# Reading a Designed Interface on Guanine Nucleotide Exchange Factor MSS4

The target is the guanine nucleotide exchange factor MSS4 from Saccharomycetaceae.

Target sequence: MRAQCAFPGCHSAIIEITEPRTAQLPPDALESFQLMQRPDSKLGQFVIVDDVWDFDNIGVSKDLPNQSKPIEVSFNWNNKHYSVDRCIKYLICADCDRGPIGVVVHTKENQQLYILSLDSTSSK

Starting binder: QIEVDYVIRRVGDRRILIVIVRDRDGRGRRVVRVIIYVNERDGTRVFEYVLPDEDEVRKIIRLI

Predicted starting complex, target first:
């Protein structure tokens, strides 16, 4: 199964969805990151990687909204606990530039992670 | 002020990184440099475009 751009006429392949890459985040994570949400999609599931080269196609943009409040998102991934320290950039579709569909974060555990929303993308 | 965006593309065994450097001042935001790294099994090729216009940038990104 592969995450792809959900926008009509695009469907750019983004990344293969595998269990080790998948994580459940808090119910408000999508709003906290200010990500696009497909209508009626409330999975709360995300794809997480620590190497941007794991993506098939992805855009990484510095055009983050002004974050006036700390992001309070914590999650478990690969048997470790992480807490977001700050959002660095957004993830967008490489082909159509639509999004945001994910974030690049720095964690309090001093790791950079790439977090793609499965509520912002489609699958095939 | 210098702002950096990038795009990752993967075409077969080829990994492509497109780095887009913009300068933002009181008159707006413009692309001042595009750097393309094409990673293949036998090495990395680098292409650089200085002060391209926005239409040229779109064509460069789409051709890769």
């Amino acid at each position: 199964m592969r995450a792809q751009c959900a926008f009509p006429g695009c469907h750019s392949a983004i990344i293969e969805i595998t269990e080790p890459r998948t994580a459940q985040l808090p119910p408000d994570a999508l709003e906290s990151f200010q990500l696009m949400q497909r209508p009626d999609s409330k999975l709360g599931q995300f794809v997480i990687v620590d190497d941007v080269w794991d993506f098939d196609n992805i855009g990484v943009s510095k055009d983050l909204p002004n974050q006036s409040k700390p992001i309070e998102v914590s999650f478990n991934w690969n048997n470790k606990h992480y807490s977001v320290d700050r959002c660095i950039k957004y993830l967008i579709c490489a082909d159509c530039d639509r999004g945001p569909i994910g974030v690049v974060v720095h964690t309090k555990e001093n790791q950079q992670l790439y977090i793609l929303s499965l509520d912002s993308t489609s699958s095939k | 002020q210098i702002e950096v965006d990038y795009v990752i593309r993967r075409v077969g065994d080829r990994r492509i990184l497109i780095v887009i450097v913009r300068d933002r001042d009181g008159r707006g935001r413009r692309v001042v440099r595009v750097i393309i790294y094409v990673n293949e099994r036998d090495g990395t090729r680098v292409f650089e475009y200085v002060l391209p216009d926005e239409d040229e940038v779109r064509k460069i990104i789409r051709l890769i």

Nothing here was measured: the structures are predicted, and each verdict on binding comes from scoring the interface in those predictions.

## Binder strand 1 beside target Ser61, Asp95 and Asp56

Design 1 makes D5E + R9K on strand 1 of the binder. It is predicted to bind better than the incumbent, the best design so far, which here is the starting binder. Asp5 touches target Ser61 and Lys62, hydrogen-bonds to the backbone of Lys62 and forms a salt bridge with target Lys89. Glu5 keeps only the Ser61 contact and sits near target Asp97, a like charge. Lys9 keeps Arg9's salt bridge with target Asp95 but loses its contacts with target Ala94. Elsewhere, the side chain of binder Arg10 gains hydrogen bonds to the backbone of target Trp53 and Asp54, which may help offset the losses. Both substitutions are carried forward.

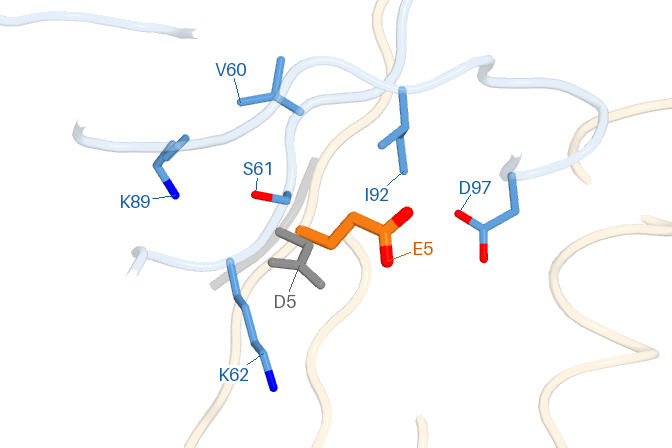
Close-up of D5E, with the old side chain in gray, the new one in orange and target residues, including Ser61, Lys62, Lys89 and Asp97, in blue. Throughout, dashed lines are the polar contacts of just the one model drawn; the text follows the consensus of the predictions, so the two can differ.

Design 2 adds R10N on strand 1 and I61A on the binder's helix. Predicted binding is greatly reduced, and the incumbent stays. Arg10 had a salt bridge with target Asp56, and its side chain hydrogen-bonded to the backbone of target Trp53, Asp54 and Phe55. Asn10 keeps the backbone pairing with Asp56 but, being uncharged, cannot keep the salt bridge. Ile61 only grazed target Ala94 and Asp95, and Ala61 reaches neither. The contacts do not show how much of the drop belongs to each substitution.

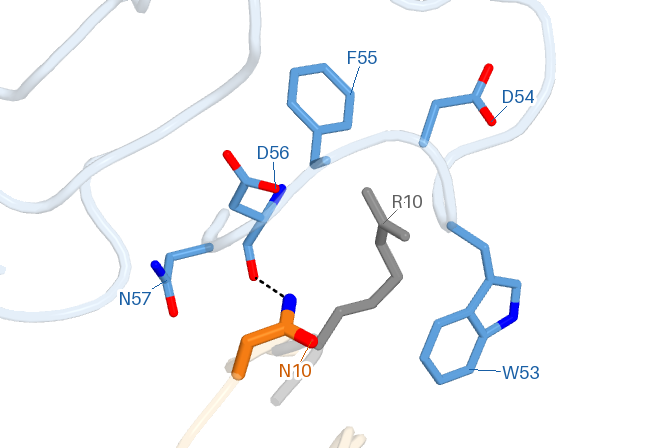
Close-up of R10N, with target Trp53, Asp54, Phe55, Asp56 and Asn57.

## The surface around target Trp53

Design 3 tests R15W + L17S on binder strand 2. The pair is predicted to be strongly deleterious, so neither substitution is kept. In the incumbent, Arg15 and Leu17 both lie against target Trp53. The prediction for the new design gives no placement reliable enough to read contacts from. Ser is small and polar, so it probably covers Trp53 less well than Leu, but the effect of R15W cannot be separated from it.

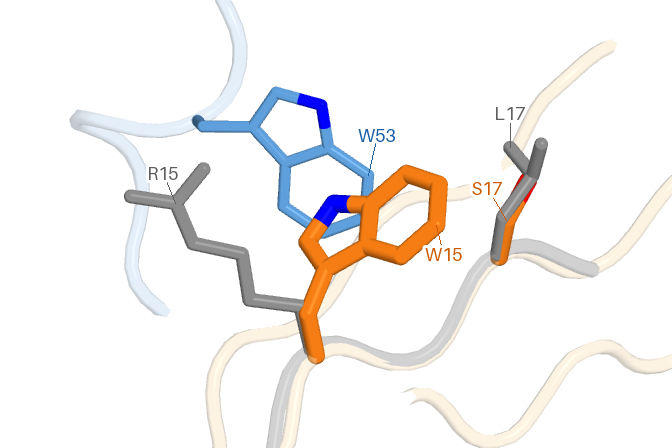
Close-up of R15W + L17S, laid onto the earlier design's pose, with target Trp53.

Design 4 combines I8M on strand 1 with N39R on strand 3. It is predicted to be beneficial, and both substitutions join the incumbent. Ile8 touches target Val52, Trp53 and Ile58. Met8 keeps the backbone pairing with Ile58 and its side chain covers Val52, Trp53 and now target Phe55. Asn39 had no lasting contact with the target, whereas Arg39 lies against Trp53. Binder Tyr6 also gains a hydrogen bond to target Tyr114, while binder Glu3 loses its contact with target Lys62. A likely reason for the gain is fuller cover of the aromatic residues Trp53 and Phe55, with the two substitutions sharing the credit.

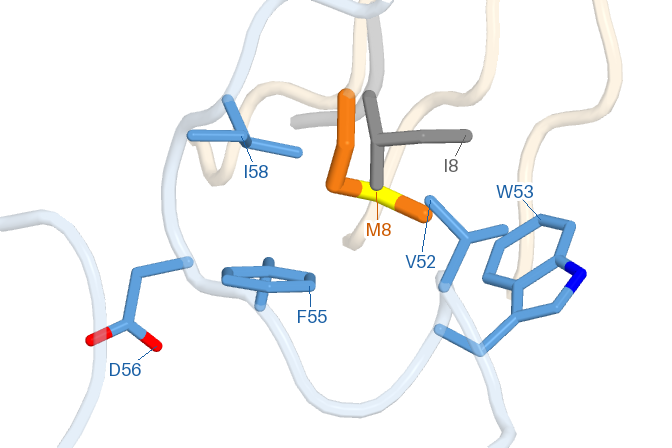
Close-up of I8M, with target Val52, Trp53, Phe55, Asp56 and Ile58.

Design 5 carries M8T + Y37F, on strands 1 and 3. This pair is predicted to bind much worse, and the incumbent is unchanged. Thr8 keeps the backbone pairing with target Ile58 and adds a side-chain hydrogen bond to that residue's backbone, but it no longer reaches Trp53 or Phe55. Phe37 still rests on Trp53, as Tyr37 did. The shorter, more polar Thr probably costs hydrophobic contact, although Y37F may contribute too.

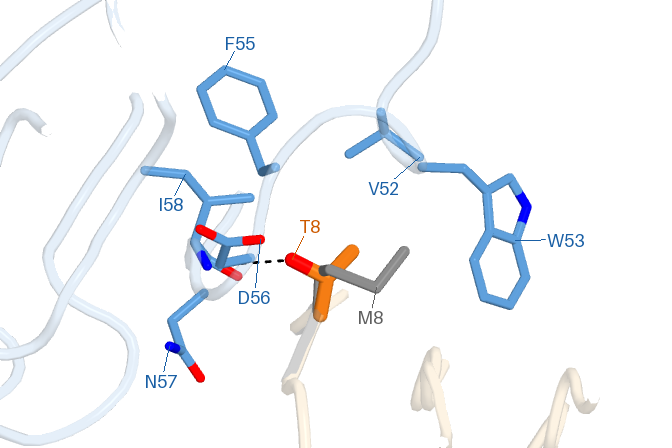
Close-up of M8T, with target Val52, Trp53, Phe55, Asp56, Asn57 and Ile58.

## Target Lys62 and Asp95, and binder positions farther out

Design 6 places E3W + K9I on strand 1. Predicted binding is greatly reduced, and both substitutions are dropped. Glu3 lightly touches target Lys62, and Lys9 forms a salt bridge with target Asp95. The new design has no dependable predicted placement, so its own contacts cannot be described. Ile has no charge to offer Asp95, which may be part of the problem, but E3W changes at the same time.

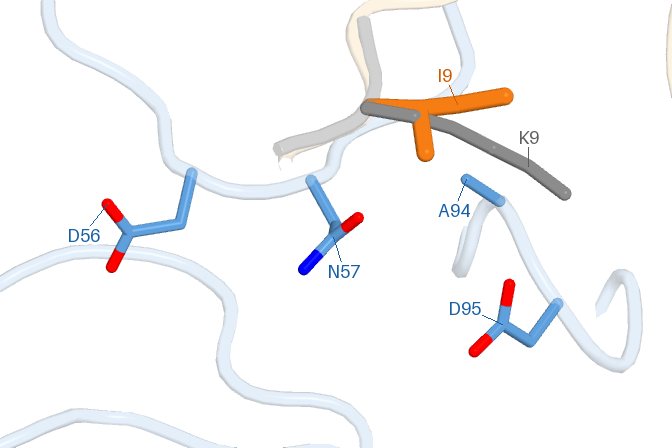
Close-up of K9I, with target Asp56, Asn57, Ala94 and Asp95.

Design 7 introduces R30L on strand 3 and E54M on the helix. The combination is predicted to be helpful and becomes the new incumbent. Neither position has a lasting contact with the target before or after the change. The only recorded difference at the interface is that binder Arg22 now lies near target Lys62, a like charge that should not help. The contacts therefore leave the improvement unexplained.

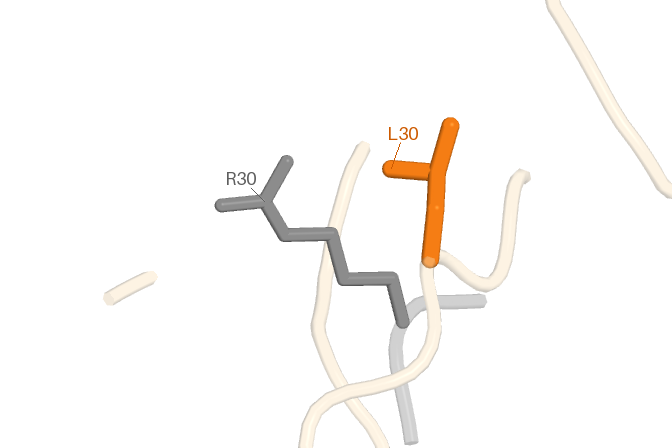
Close-up of R30L, with no target residue close enough to be drawn.

## Binder Tyr6 and the arginines facing target Asp56

Design 8 pairs Y6L on strand 1 with L51M on strand 4. It is predicted to be neutral, and the incumbent stays. Tyr6 touches target Val52, Val60, Lys89 and Tyr114, hydrogen-bonds to Tyr114 and pairs its backbone with Val60. Leu6 keeps the backbone pairing and the Val60 contact but loses the rest. Position 51 does not touch the target in either design. The contacts alone would suggest a loss, and they do not explain why none is predicted.

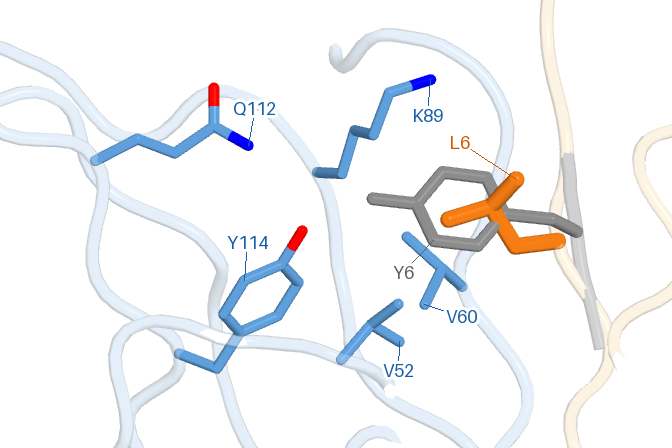
Close-up of Y6L, with target Val52, Val60, Lys89, Gln112 and Tyr114.

Design 9 repeats Y6L, this time with D25N on strand 2. It is predicted to bind worse, so the incumbent holds. Leu6 now touches target Val52 as well as Val60, but it still lacks the contacts with Lys89 and Tyr114. Position 25 has no lasting contact with the target, and the backbone of binder Arg10 loses a hydrogen bond to target Asn57. Since Y6L came out neutral in design 8, it cannot be given sole blame here.

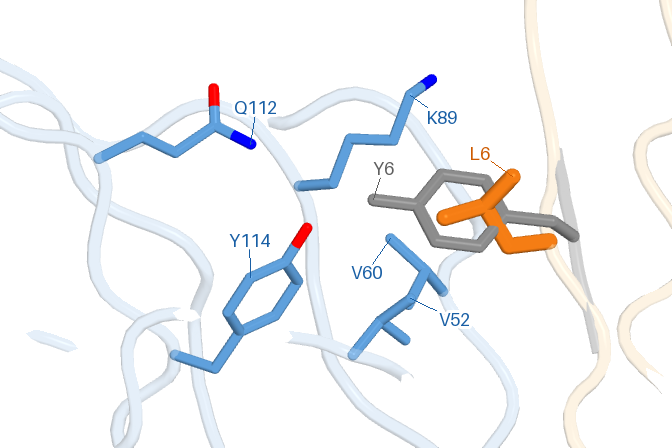
Close-up of Y6L in the design with D25N, with target Val52, Val60, Lys89, Gln112 and Tyr114.

Design 10 makes R10E + R15Q, on strands 1 and 2. The result is predicted to be strongly harmful, and neither substitution is kept. Arg10 and Arg15 each form a salt bridge with target Asp56. Glu10 keeps the backbone pairing with Asp56 but sets a negative charge beside it. Gln15 still touches target Trp53 and hydrogen-bonds to its backbone, without the salt bridge or the hydrogen bond to the backbone of target Phe55. Repulsion at Asp56, combined with the loss of both positive charges, is a plausible cause.

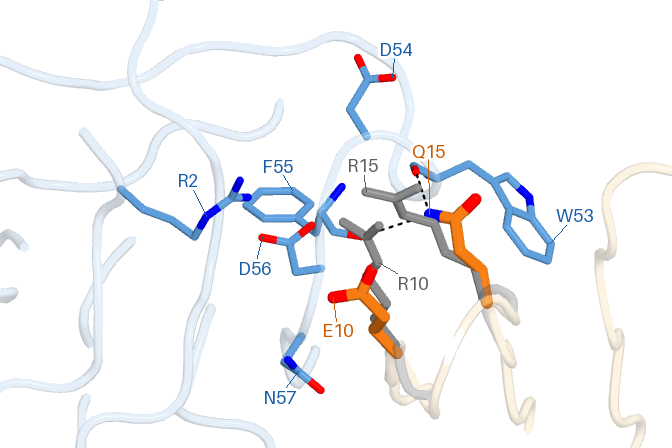
Close-up of R10E + R15Q, with target Arg2, Trp53, Asp54, Phe55, Asp56 and Asn57.

Design 11 brings Y6H + K9R to strand 1. Predicted binding is reduced, and the incumbent remains. His6 keeps the backbone pairing and contact with target Val60 but gives up Val52, Lys89 and Tyr114. Arg9 retains the salt bridge with target Asp95 and adds a hydrogen bond to target Asn57. Binder Ile2 gains contacts with target Ile92 and Pro100, while binder Val4 loses its backbone hydrogen bond to Lys89. The lost Tyr6 contacts may contribute, though similar losses were neutral in design 8.

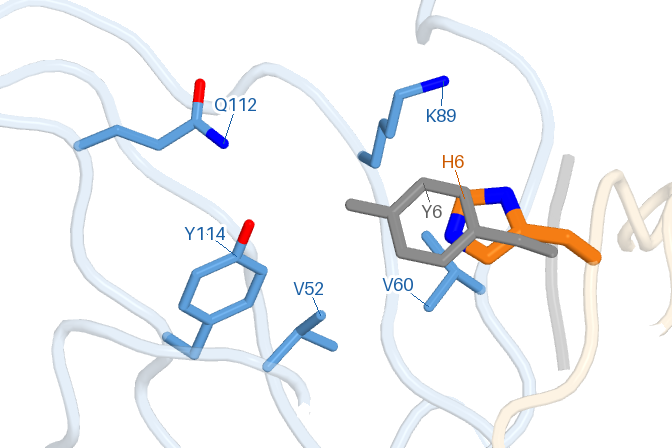
Close-up of Y6H, with target Val52, Val60, Lys89, Gln112 and Tyr114.

## Across the strands, from target Val60 to Trp53

Design 12 contains V4Y + M8V, both on strand 1. It is predicted to bind far worse than the incumbent, which is retained. Tyr4 keeps the backbone hydrogen bond to target Lys89. Val8 keeps its backbone pairing with target Ile58 and touches Val52, but it loses Trp53 and Phe55, just as Thr8 did. Val is hydrophobic, so the shorter side chain is the likelier problem at position 8, although V4Y could also matter.

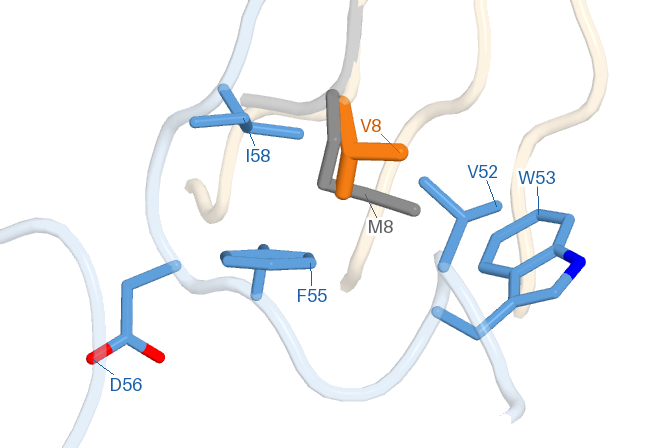
Close-up of M8V, with target Val52, Trp53, Phe55, Asp56 and Ile58.

Design 13 sets R15K on strand 2 beside E48V on strand 4. Predicted binding is unchanged, and the incumbent stays as it was. Lys15 preserves everything Arg15 did: contact with target Trp53, side-chain hydrogen bonds to the backbone of Trp53 and Phe55, and the salt bridge with Asp56. Position 48 has no lasting contact with the target. Keeping the positive charge probably accounts for the tolerance at position 15.

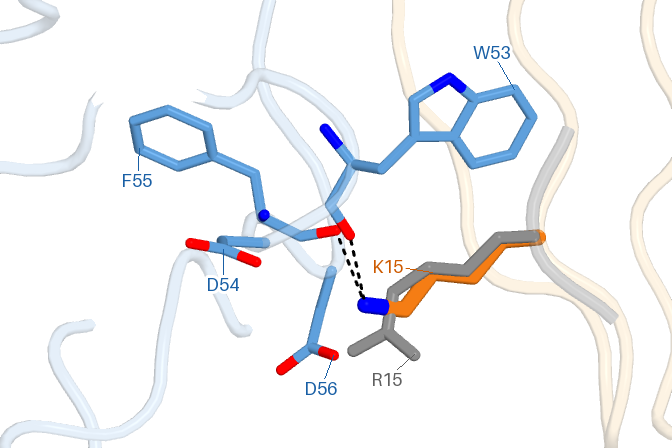
Close-up of R15K, with target Trp53, Asp54, Phe55 and Asp56.

Design 14 joins Y6L to V7I on strand 1. Together they are predicted to be strongly deleterious, and neither is carried forward. Leu6 again keeps target Val52 and Val60 and loses Lys89 and Tyr114. Val7 grazes target Ile58, Gly59 and Ala94, and the bulkier Ile7 grazes only Ile58 and Ala94. These changes look too small to explain so large a drop.

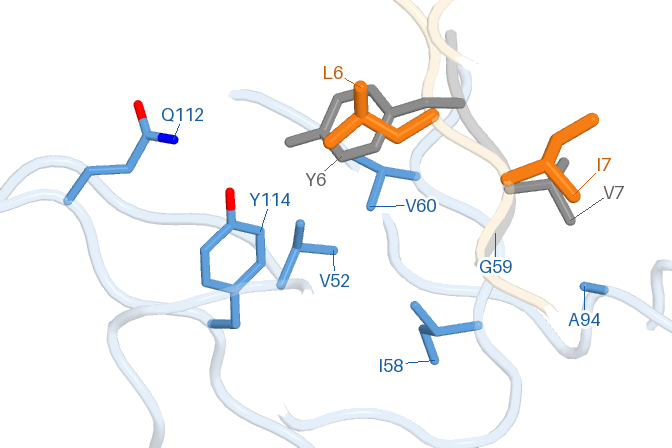
Close-up of Y6L + V7I, with target Val52, Ile58, Gly59, Val60, Ala94, Gln112 and Tyr114.

Design 15 alters two neighbours on strand 3 with Y37L + R39V. It is predicted to be harmful, and the incumbent is kept. Tyr37 rests against target Trp53, while Leu37 scarcely reaches it. Val39 still touches Trp53, as Arg39 did. Losing the aromatic ring at position 37 may weaken the cover over Trp53, but the two substitutions were not tested apart.

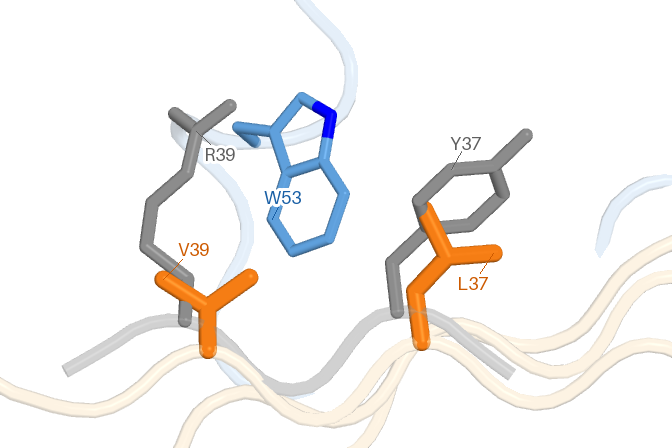
Close-up of Y37L + R39V, with target Trp53.

Design 16 returns to R10N, now with R39M. It is predicted to be neutral, and the incumbent stands. Asn10 loses the salt bridge with target Asp56 but keeps the backbone pairing, and its side chain hydrogen-bonds to the backbone of Trp53 and Phe55. Met39 still covers Trp53. The binder also shifts on the target: Ile2 gains Tyr90, Ile92 and Pro100, while Tyr6 loses Val52 and Lys89. Gains and losses may roughly cancel.

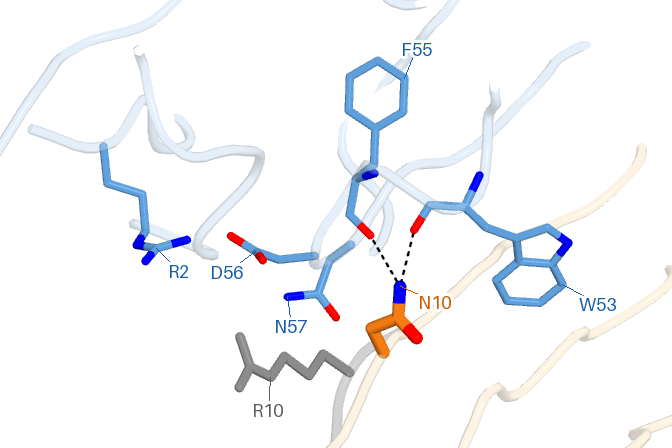
Close-up of R10N, with target Arg2, Trp53, Phe55, Asp56 and Asn57.

## The best design

The overall best is design 7, which carries D5E + R9K + I8M + N39R + R30L + E54M. It is predicted to bind far better than the starting binder.

Final binder: QIEVEYVMKRVGDRRILIVIVRDRDGRGRLVVRVIIYVRERDGTRVFEYVLPDMDEVRKIIRLI

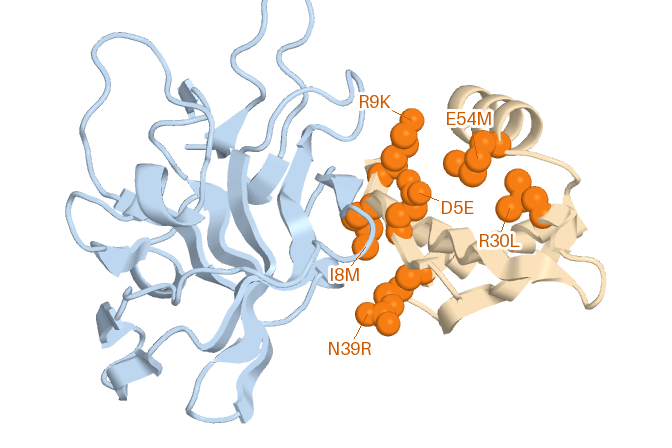
The whole final complex, with the target in pale blue, the binder in pale orange and the side chains that differ from the start as orange spheres.

## What this target wants from a binder

The predictions favor a first strand whose backbone pairs with target Asp56, Ile58 and Val60, with side chains suited to each neighbour. Position 8 wants a long hydrophobic side chain: Met reaches Trp53 and Phe55, while Thr and Val lose both and appear only in much weaker designs.

Position 15 wants a positive charge near Asp56. Lys serves as well as Arg, while Gln and Trp appear only in poor pairs. Arg also suits position 10, where Glu is best avoided. Asn there is uncertain, being strongly unfavorable in one pair and neutral in another. At position 9, Lys or Arg can pair with Asp95, and the uncharged Ile is a risk.

Around Trp53, the predictions favor Leu at position 17 and Tyr at position 37, though their replacements were tested only alongside other changes. Position 39 looks more flexible, since Arg, Met and Val all touch Trp53. Tyr remains the safest choice at position 6, because Leu ranges from neutral to strongly unfavorable depending on its partner.

Finally, R30L + E54M is a reminder that a predicted gain can come from positions that never touch the target, for reasons the contacts do not reveal.